Mutational analysis of a minibinder against NAD(P)H-quinone oxidoreductase subunit J

The target is NAD(P)H-quinone oxidoreductase subunit J from Nitrososphaerota.

Target sequence: MEKAIANVNKENHVELKEDSNYPLSSELLSSLANNFGDKVGIVYKKEFRSKIMVKPENLVEVALFLRNHHGFDHAESASGTDYPADNEIELNYHLGSYSNTDYYPYIVILSTRVNRDDPKSNSLINIFPSVEYHERETYEMLGVYFLGHPRNERFILPEDWADIPPLRKDFRIKGR

Starting minibinder sequence: SGEPVFSQQELAEIFDRNNQILAQVRKRGGEGVEEFILEAQIKMRRLVFKAHQGSREAAEEIFELLEELEQ

Co-folded model of the target and the binder:
Amino acid sequence: MEKAIANVNKENHVELKEDSNYPLSSELLSSLANNFGDKVGIVYKKEFRSKIMVKPENLVEVALFLRNHHGFDHAESASGTDYPADNEIELNYHLGSYSNTDYYPYIVILSTRVNRDDPKSNSLINIFPSVEYHERETYEMLGVYFLGHPRNERFILPEDWADIPPLRKDFRIKGR
Amino acid sequence: SGEPVFSQQELAEIFDRNNQILAQVRKRGGEGVEEFILEAQIKMRRLVFKAHQGSREAAEEIFELLEELEQ
């Protein structure tokens, strides 16, 4: 267990100055702003982490950009958080780099919010294979359906049958 | 001397081990577990960065952290 995280130094006031200019965060966030403008919202920035928020329709594009242009080629984890007051579920992908040593000390938290009543998001499995298990767990625990994830078969919505050839809209219910 | 302590393959193995351990920590759950996981991920990456700059002390701390997280 990481006790050092819970044991804040006697220099706590120095740590509270997280508004300081952080070169890695500034460079990355400027690149995102230049390429995506208002599609990327900055939730916070710190010396070795930034959290950004995107709409679900922009998630794949921004994830690809982070991987291809900045070397964020690995998802450390992915999780969901329930926000009933907002009627939303927030998905958080912790992205890091194996290939870009400039960003070794850095995590980008790529976040999106989906409607709690119809929670769907595009799976990032084809960008970050490591999310396969994490997305499956989020689906099982929070009910978020990940479009394109191979292990969603257990809870496929009826309209997903549209991808089946001419019999794809079989209205003859087989009792189960 | 400033040369990286670990190869790229060794770093990938370190990150993979860290994330496997933290996945088990997440399964155990508890209040604040997501914040703990993030802080552990950041600490590991900062140690790796120092080891990349040649710090053998940071390289030793990486393995100490991995052992602590497995507790």
């Amino acid at each position: 267990m990481e006790k050092a995280i819970a044991n804040v130094n006697k220099e706590n006031h120095v740590e509270l100055k997280e508004d300081s200019n952080y070169p890695l965060s500034s460079e990355l966030l400027s690149s995102l702003a230049n390429n995506f403008g208002d599609k990327v919202g900055i939730v916070y920035k710190k010396e070795f982490r930034s959290k950004i928020m995107v709409k679900p329709e922009n998630l794949v594009e921004v994830a690809l950009f982070l991987r291809n242009h900045h070397g964020f080629d690995h998802a450390e984890s992915a999780s969901g958080t329930d926000y009933p007051a907002d009627n939303e579920i927030e998905l958080n992908y912790h992205l890091g780099s194996y290939s870009n040593t400039d960003y070794y000390p850095y995590i980008v938290i790529l976040s999106t919010r989906v409607n709690r009543d119809d929670p769907k998001s595009n799976s990032l499995i084809n960008i970050f294979p490591s999310v396969e298990y994490h997305e499956r767990e989020t689906y099982e625990m929070l009910g978020v359906y990940f479009l394109g994830h191979p292990r969603n078969e257990r809870f496929i919505l009826p309209e997903d049958w549209a991808d089946i050839p001419p019999l794809r809209k079989d209205f003859r219910i087989k009792g189960r | 001397s400033g040369e990286p302590v670990f190869s790229q393959q060794e770093l990938a193995e370190i990150f993979d081990r860290n994330n496997q351990i933290l996945a088990q920590v997440r399964k155990r759950g508890g209040e604040g577990v997501e914040e703990f996981i993030l802080e552990a991920q950041i600490k590991m990456r900062r140690l790796v960065f120092k080891a990349h700059q040649g710090s053998r002390e940071a390289a030793e701390e990486i393995f100490e952290l991995l052992e602590e997280l497995e507790q």

All structures and binding effects described here are predicted by computation, and none has been measured.

Relative to the starting design, which serves as the initial baseline, D16P+K43P makes the predicted interaction far weaker. Binder Asp16 only grazes target Tyr98 and binder Lys43 has no stable contact, yet the variant cannot be placed reliably on the target. The prolines probably disrupt helices 1 and 2, since proline cannot donate a backbone hydrogen bond.

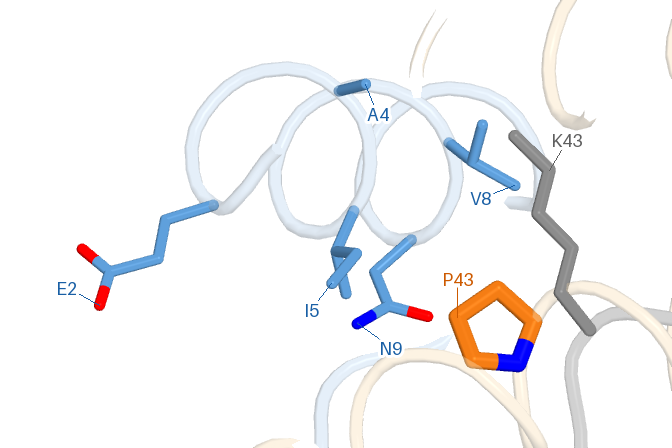
K43P near target Ala4, Ile5 and Val8, with the old side chain gray, the new one orange and target residues blue. The close-ups each come from a single predicted structure, whose polar contacts are dashed; the description keeps to bonds found in a majority of the models.

The R46Q+E70Q variant is predicted to bind better and becomes the baseline. In binder helix 2, Gln46 rests against target Phe48 as the arginine did, while position 70 in helix 3 remains outside the interface. These contacts do not explain the gain, and neither mutation can be credited alone.

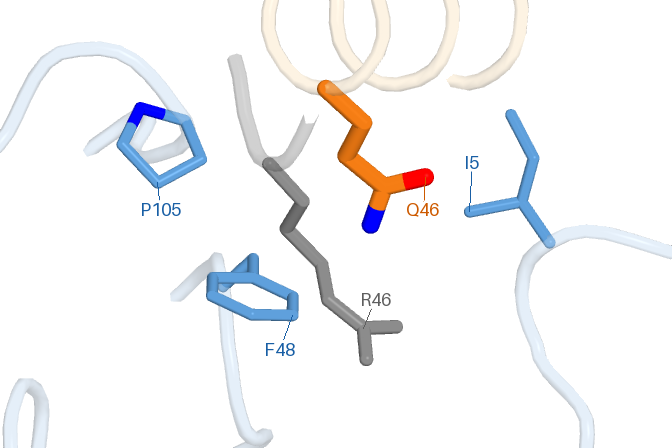
R46Q with target Ile5, Phe48 and Pro105.

I42L is expected to strengthen binding and is also carried forward. Both isomers pack from helix 2 against target Arg49 and Ile107, although binder Gln46 now loses its packing on target Phe48. Leucine, which branches farther from the backbone, may fit this surface better and favor the helix.

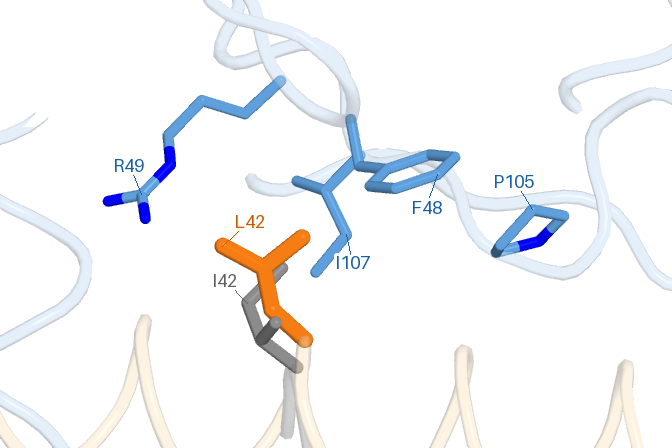
I42L with target Phe48, Arg49 and Ile107.

As modelled, Q41V is a large loss for binding. Binder Gln41, in helix 2, hydrogen-bonds to target Ser77 and His94, whereas valine merely packs against target Glu76 and Ile107. Binder Glu34 and Leu38 also lose contacts. The site appears to require a polar group that valine cannot supply.

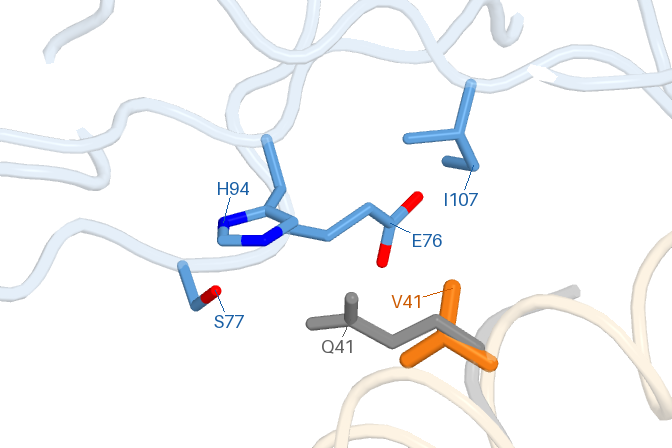
Q41V with target Glu76, Ser77, His94 and Ile107.

For the binder carrying R26E+E39I, predicted association is strongly disfavored relative to the baseline. In helix 1, Arg26 lies against target Ser79, which the glutamate scarcely reaches. In helix 2, isoleucine removes the salt bridge from Glu39 to target Arg49. The binder shifts and its Glu34 loses a hydrogen bond to target Ser79, but either mutation could be responsible.

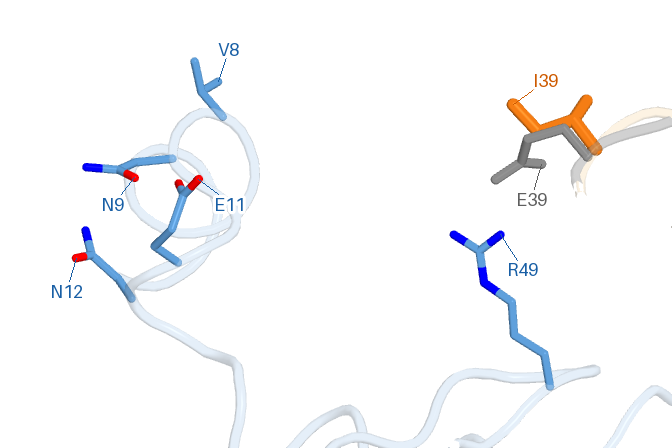
E39I with target Val8, Asn12 and Arg49.

L42W may render the binder less potent than the baseline, according to the prediction. Tryptophan packs against target Phe48 and Arg49 and hydrogen-bonds to the backbone of target Glu47, but gives up the contact with target Ile107. The ring may be too bulky to sit where leucine does.

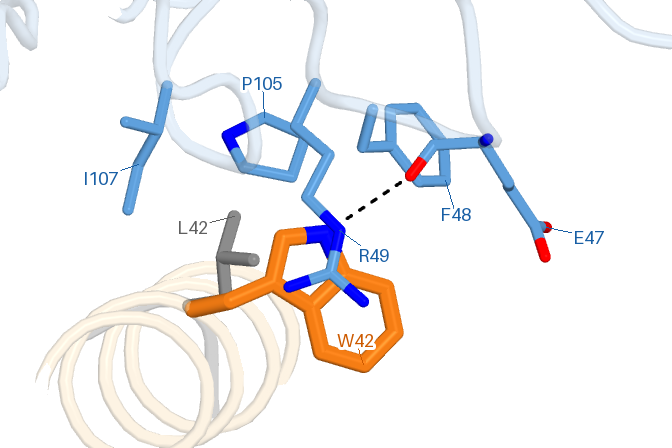
L42W with target Glu47, Phe48, Arg49 and Ile107.

Relative to the baseline, A12R+F36V makes the computed interaction neither stronger nor weaker, and it is not retained. Arginine at binder position 12, in helix 1, turns a marginal contact with target Tyr98 into packing, while position 36 in helix 2 has no stable target contact before or after. The added packing brings no evident net benefit.

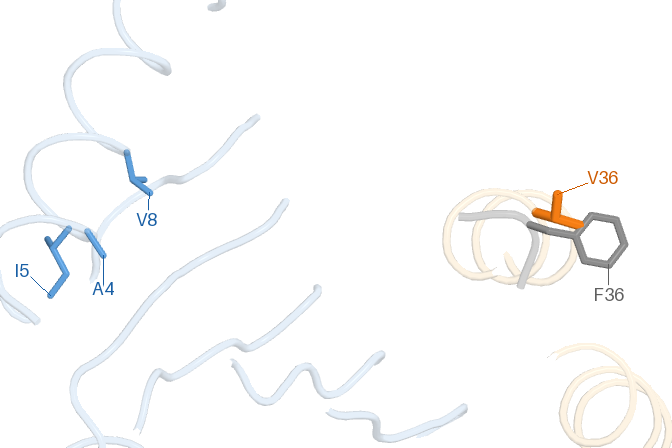
F36V with target Ala4, Ile5 and Val8.

The N19Y variant is predicted to bind about as well as the baseline, which stays unchanged. Binder Asn19, in helix 1, hydrogen-bonds to target Glu76. Tyrosine instead bonds to target Glu137 and packs against target Ser77, Tyr133 and His134. Binder Leu11 and Phe15 gain contacts while Gln8, Glu34 and His52 lose some, suggesting an even exchange.

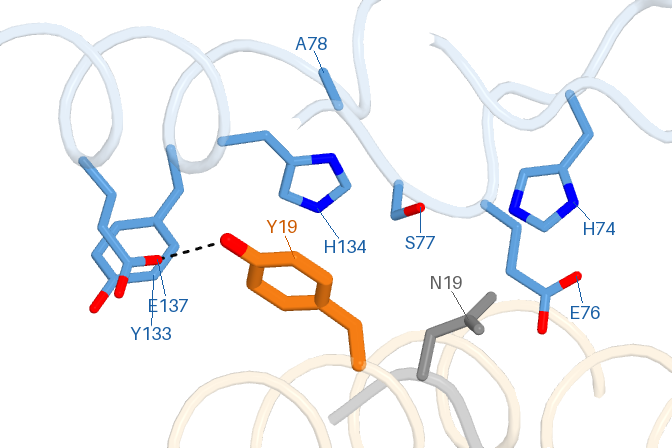
N19Y with target Glu76, Ser77, Tyr133, His134 and Glu137.

L38E+Q46E is expected to weaken binding severely, and no reliable binding mode emerges. In the baseline, Leu38 of binder helix 2 nestles among target Arg49, His94, Ile107 and Ile109, whereas binder Gln46 only brushes target Phe48 and Pro105. Burying a charge at position 38 is the likelier cause, although the pair does not isolate it.

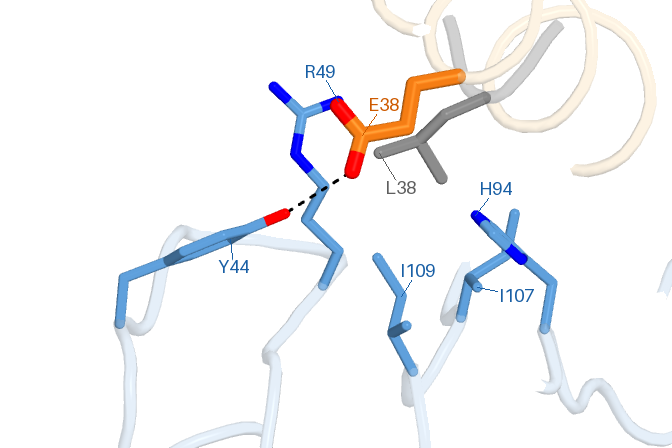
L38E with target Arg49, His94, Ile107 and Ile109.

In the prediction, R45D+Q46N is a large loss for binding, again without a well-defined complex. Binder Arg45, in helix 2, forms a salt bridge with target Glu76, hydrogen-bonds to the target backbone at Ser97 and Tyr104, and lies along target Gly96, Pro105 and Ile107. Aspartate lacks that reach and reverses the charge, which plausibly matters more than shortening the peripheral Gln46.

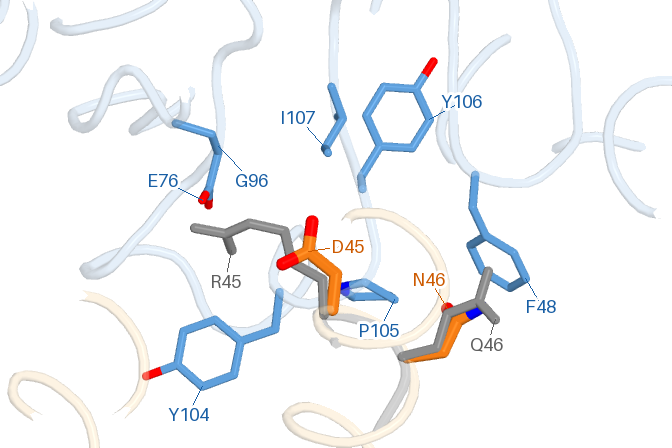
R45D+Q46N laid onto the earlier design's pose, with target Phe48, Glu76, Tyr104 and Pro105.

For the binder carrying Q41G, modelled association is strongly disfavored relative to the baseline. Glycine forfeits the hydrogen bonds to target Ser77 and His94, and binder Asn19 loses its bond to target Glu76. Together with the valine result, this points to the missing amide, though glycine may also loosen the helix.

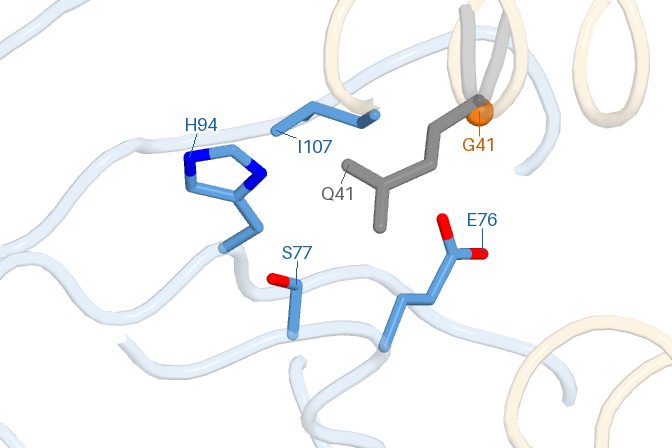
Q41G with target Glu76, Ser77 and His94.

E39G+A40V+Q41L is predicted to render the binder far less potent than the baseline. Binder Gly39 cannot form the salt bridge to target Arg49, and position 40 stays out of steady contact. Binder Leu41 packs against target Glu76 and His94 without hydrogen bonding. The result is consistent with a need for glutamine, but the other mutations confound it.

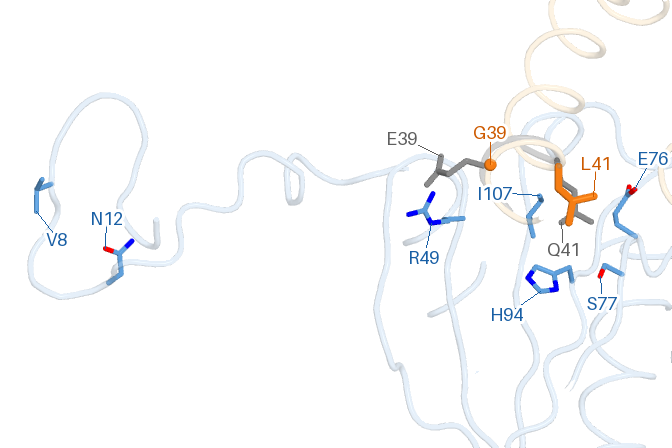
E39G+Q41L with target Arg49, Glu76, Ser77 and His94.

Relative to the baseline, F15A+E39Q makes the predicted interaction weaker. In binder helix 1, Ala15 keeps the contact with target Tyr98 and adds target His74, while binder Leu11 and Arg45 also engage that tyrosine. However, binder Gln39 hardly meets target Arg49, and binder Asn19 no longer bonds to target Glu76. These polar losses may outweigh the new contacts.

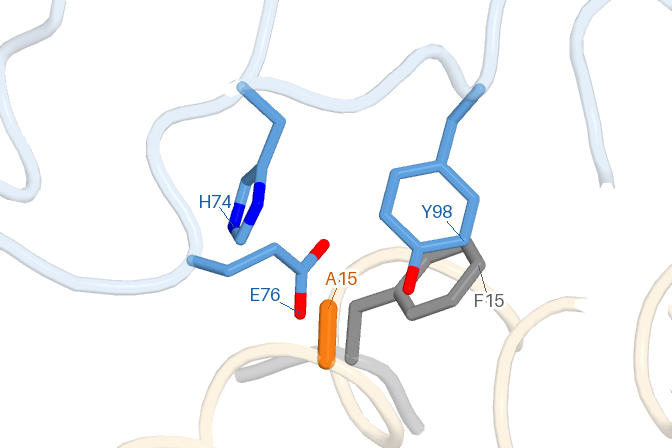
F15A with target His74, Glu76 and Tyr98.

The L42M variant is computed to bind worse than the baseline. Methionine retains target Arg49 and Ile107 and adds Phe48, while binder Arg26 loses its packing on target Ser79. The local contacts do not explain the decline, although ordering a more flexible side chain may carry a cost.

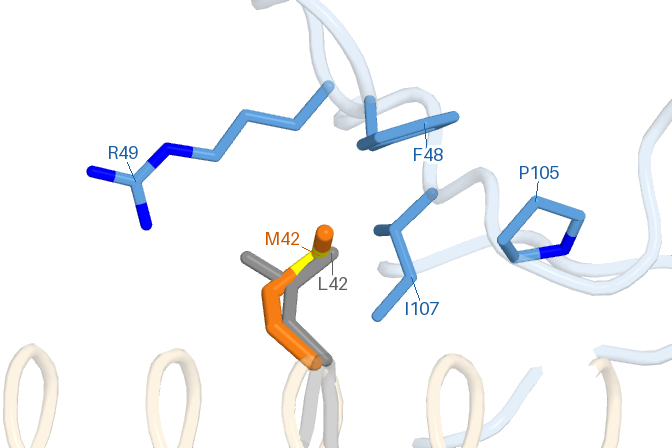
L42M with target Phe48, Arg49 and Ile107.

L42E is expected to weaken binding greatly. The new glutamate forms a salt bridge with target Arg49, but binder Glu39 loses its own bridge to that residue, and position 42 no longer packs against target Ile107. The variant seemingly swaps one ion pair for another while sacrificing a hydrophobic contact.

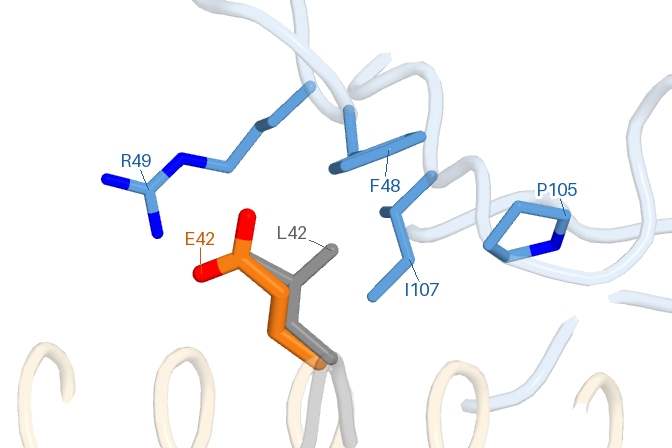
L42E with target Phe48, Arg49 and Ile107.

As modelled, N19Y+K27A+E39P is a large loss for binding. Binder Tyr19 contacts target His74, Glu76, Ser130 and His134, but the hydrogen bond from Lys27 in binder helix 1 to target Tyr133 disappears, as does the salt bridge to target Arg49. Because N19Y alone is about neutral, the other mutations are the likelier causes, particularly the proline within helix 2.

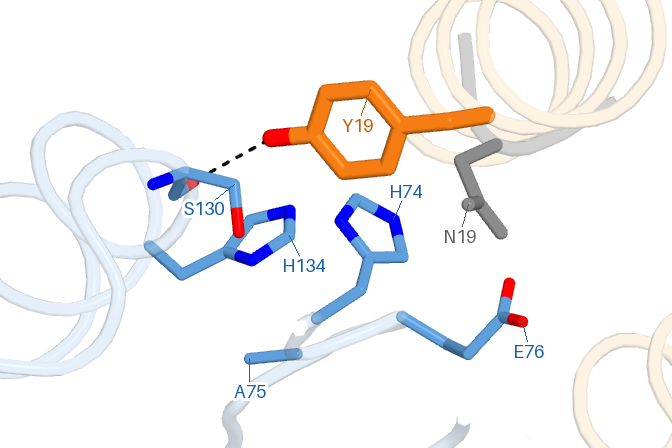
N19Y with target His74, Glu76, Ser130 and His134.

For the binder carrying L11F+E13Q+F15L, predicted association is favored over the baseline, and these helix 1 mutations are retained. Phe11 touches target Tyr104 more lightly than leucine did, position 13 remains without stable contact, and Leu15 preserves the packing on target Tyr98. Binder Asp16 now packs against and hydrogen-bonds to target Tyr98, while binder Gln8 loses its bond to target Tyr104. A closer fit around Tyr98 may explain the gain, which cannot be assigned to one mutation.

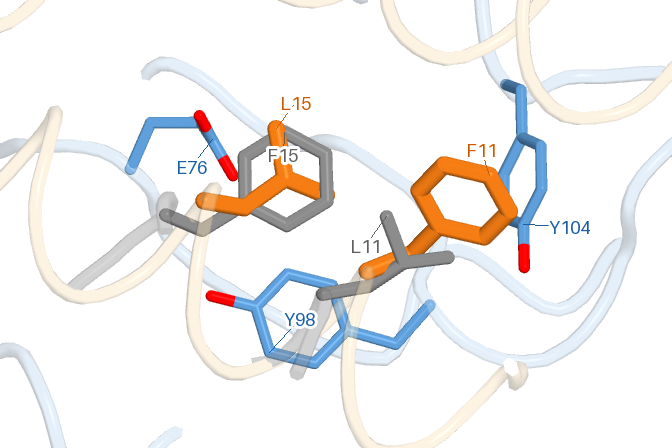
L11F+F15L with target Glu76, Tyr98 and Tyr104.

The best design therefore carries L11F+E13Q+F15L+I42L+R46Q+E70Q. It has a confidently modelled interface and is predicted to bind far better than the starting design.

Final sequence: SGEPVFSQQEFAQILDRNNQILAQVRKRGGEGVEEFILEAQLKMRQLVFKAHQGSREAAEEIFELLEELQQ

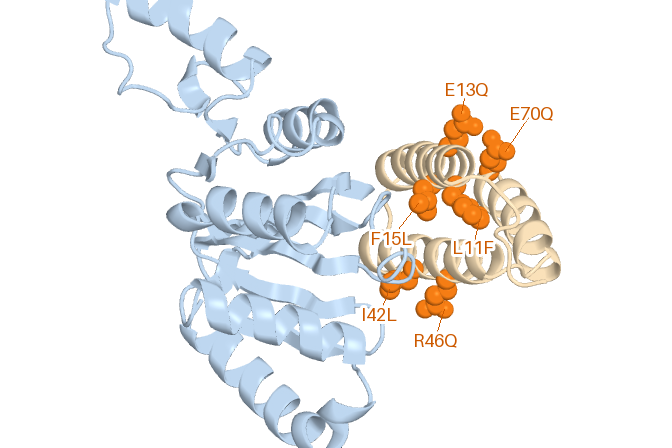
The final complex, with the target pale blue, the binder pale orange and side chains that differ from the start as orange spheres.

The predictions favor a binder whose helix 2 carries the interface with both polar and hydrophobic side chains. Glutamine at position 41 bonds to target Ser77 and His94, and leucine at 42 suits target Arg49 and Ile107 better than isoleucine, methionine, tryptophan or glutamate. Single mutations support both preferences. Combined mutations suggest, less directly, keeping Leu38 against target Ile107 and Ile109, Glu39 paired with target Arg49, and Arg45 reaching target Glu76 and the loop backbone. In the best design, binder Ala12, Leu15 and Asp16 gather around target Tyr98, while binder Val48, Phe49 and His52, which remain untested, cover target Tyr104.

The predictions disfavor variants with prolines in these helices, acidic residues at binder positions 38, 42 or 45, or no amide at 41. Additional contacts do not by themselves improve predicted binding, especially when they displace existing hydrogen bonds or hydrophobic packing.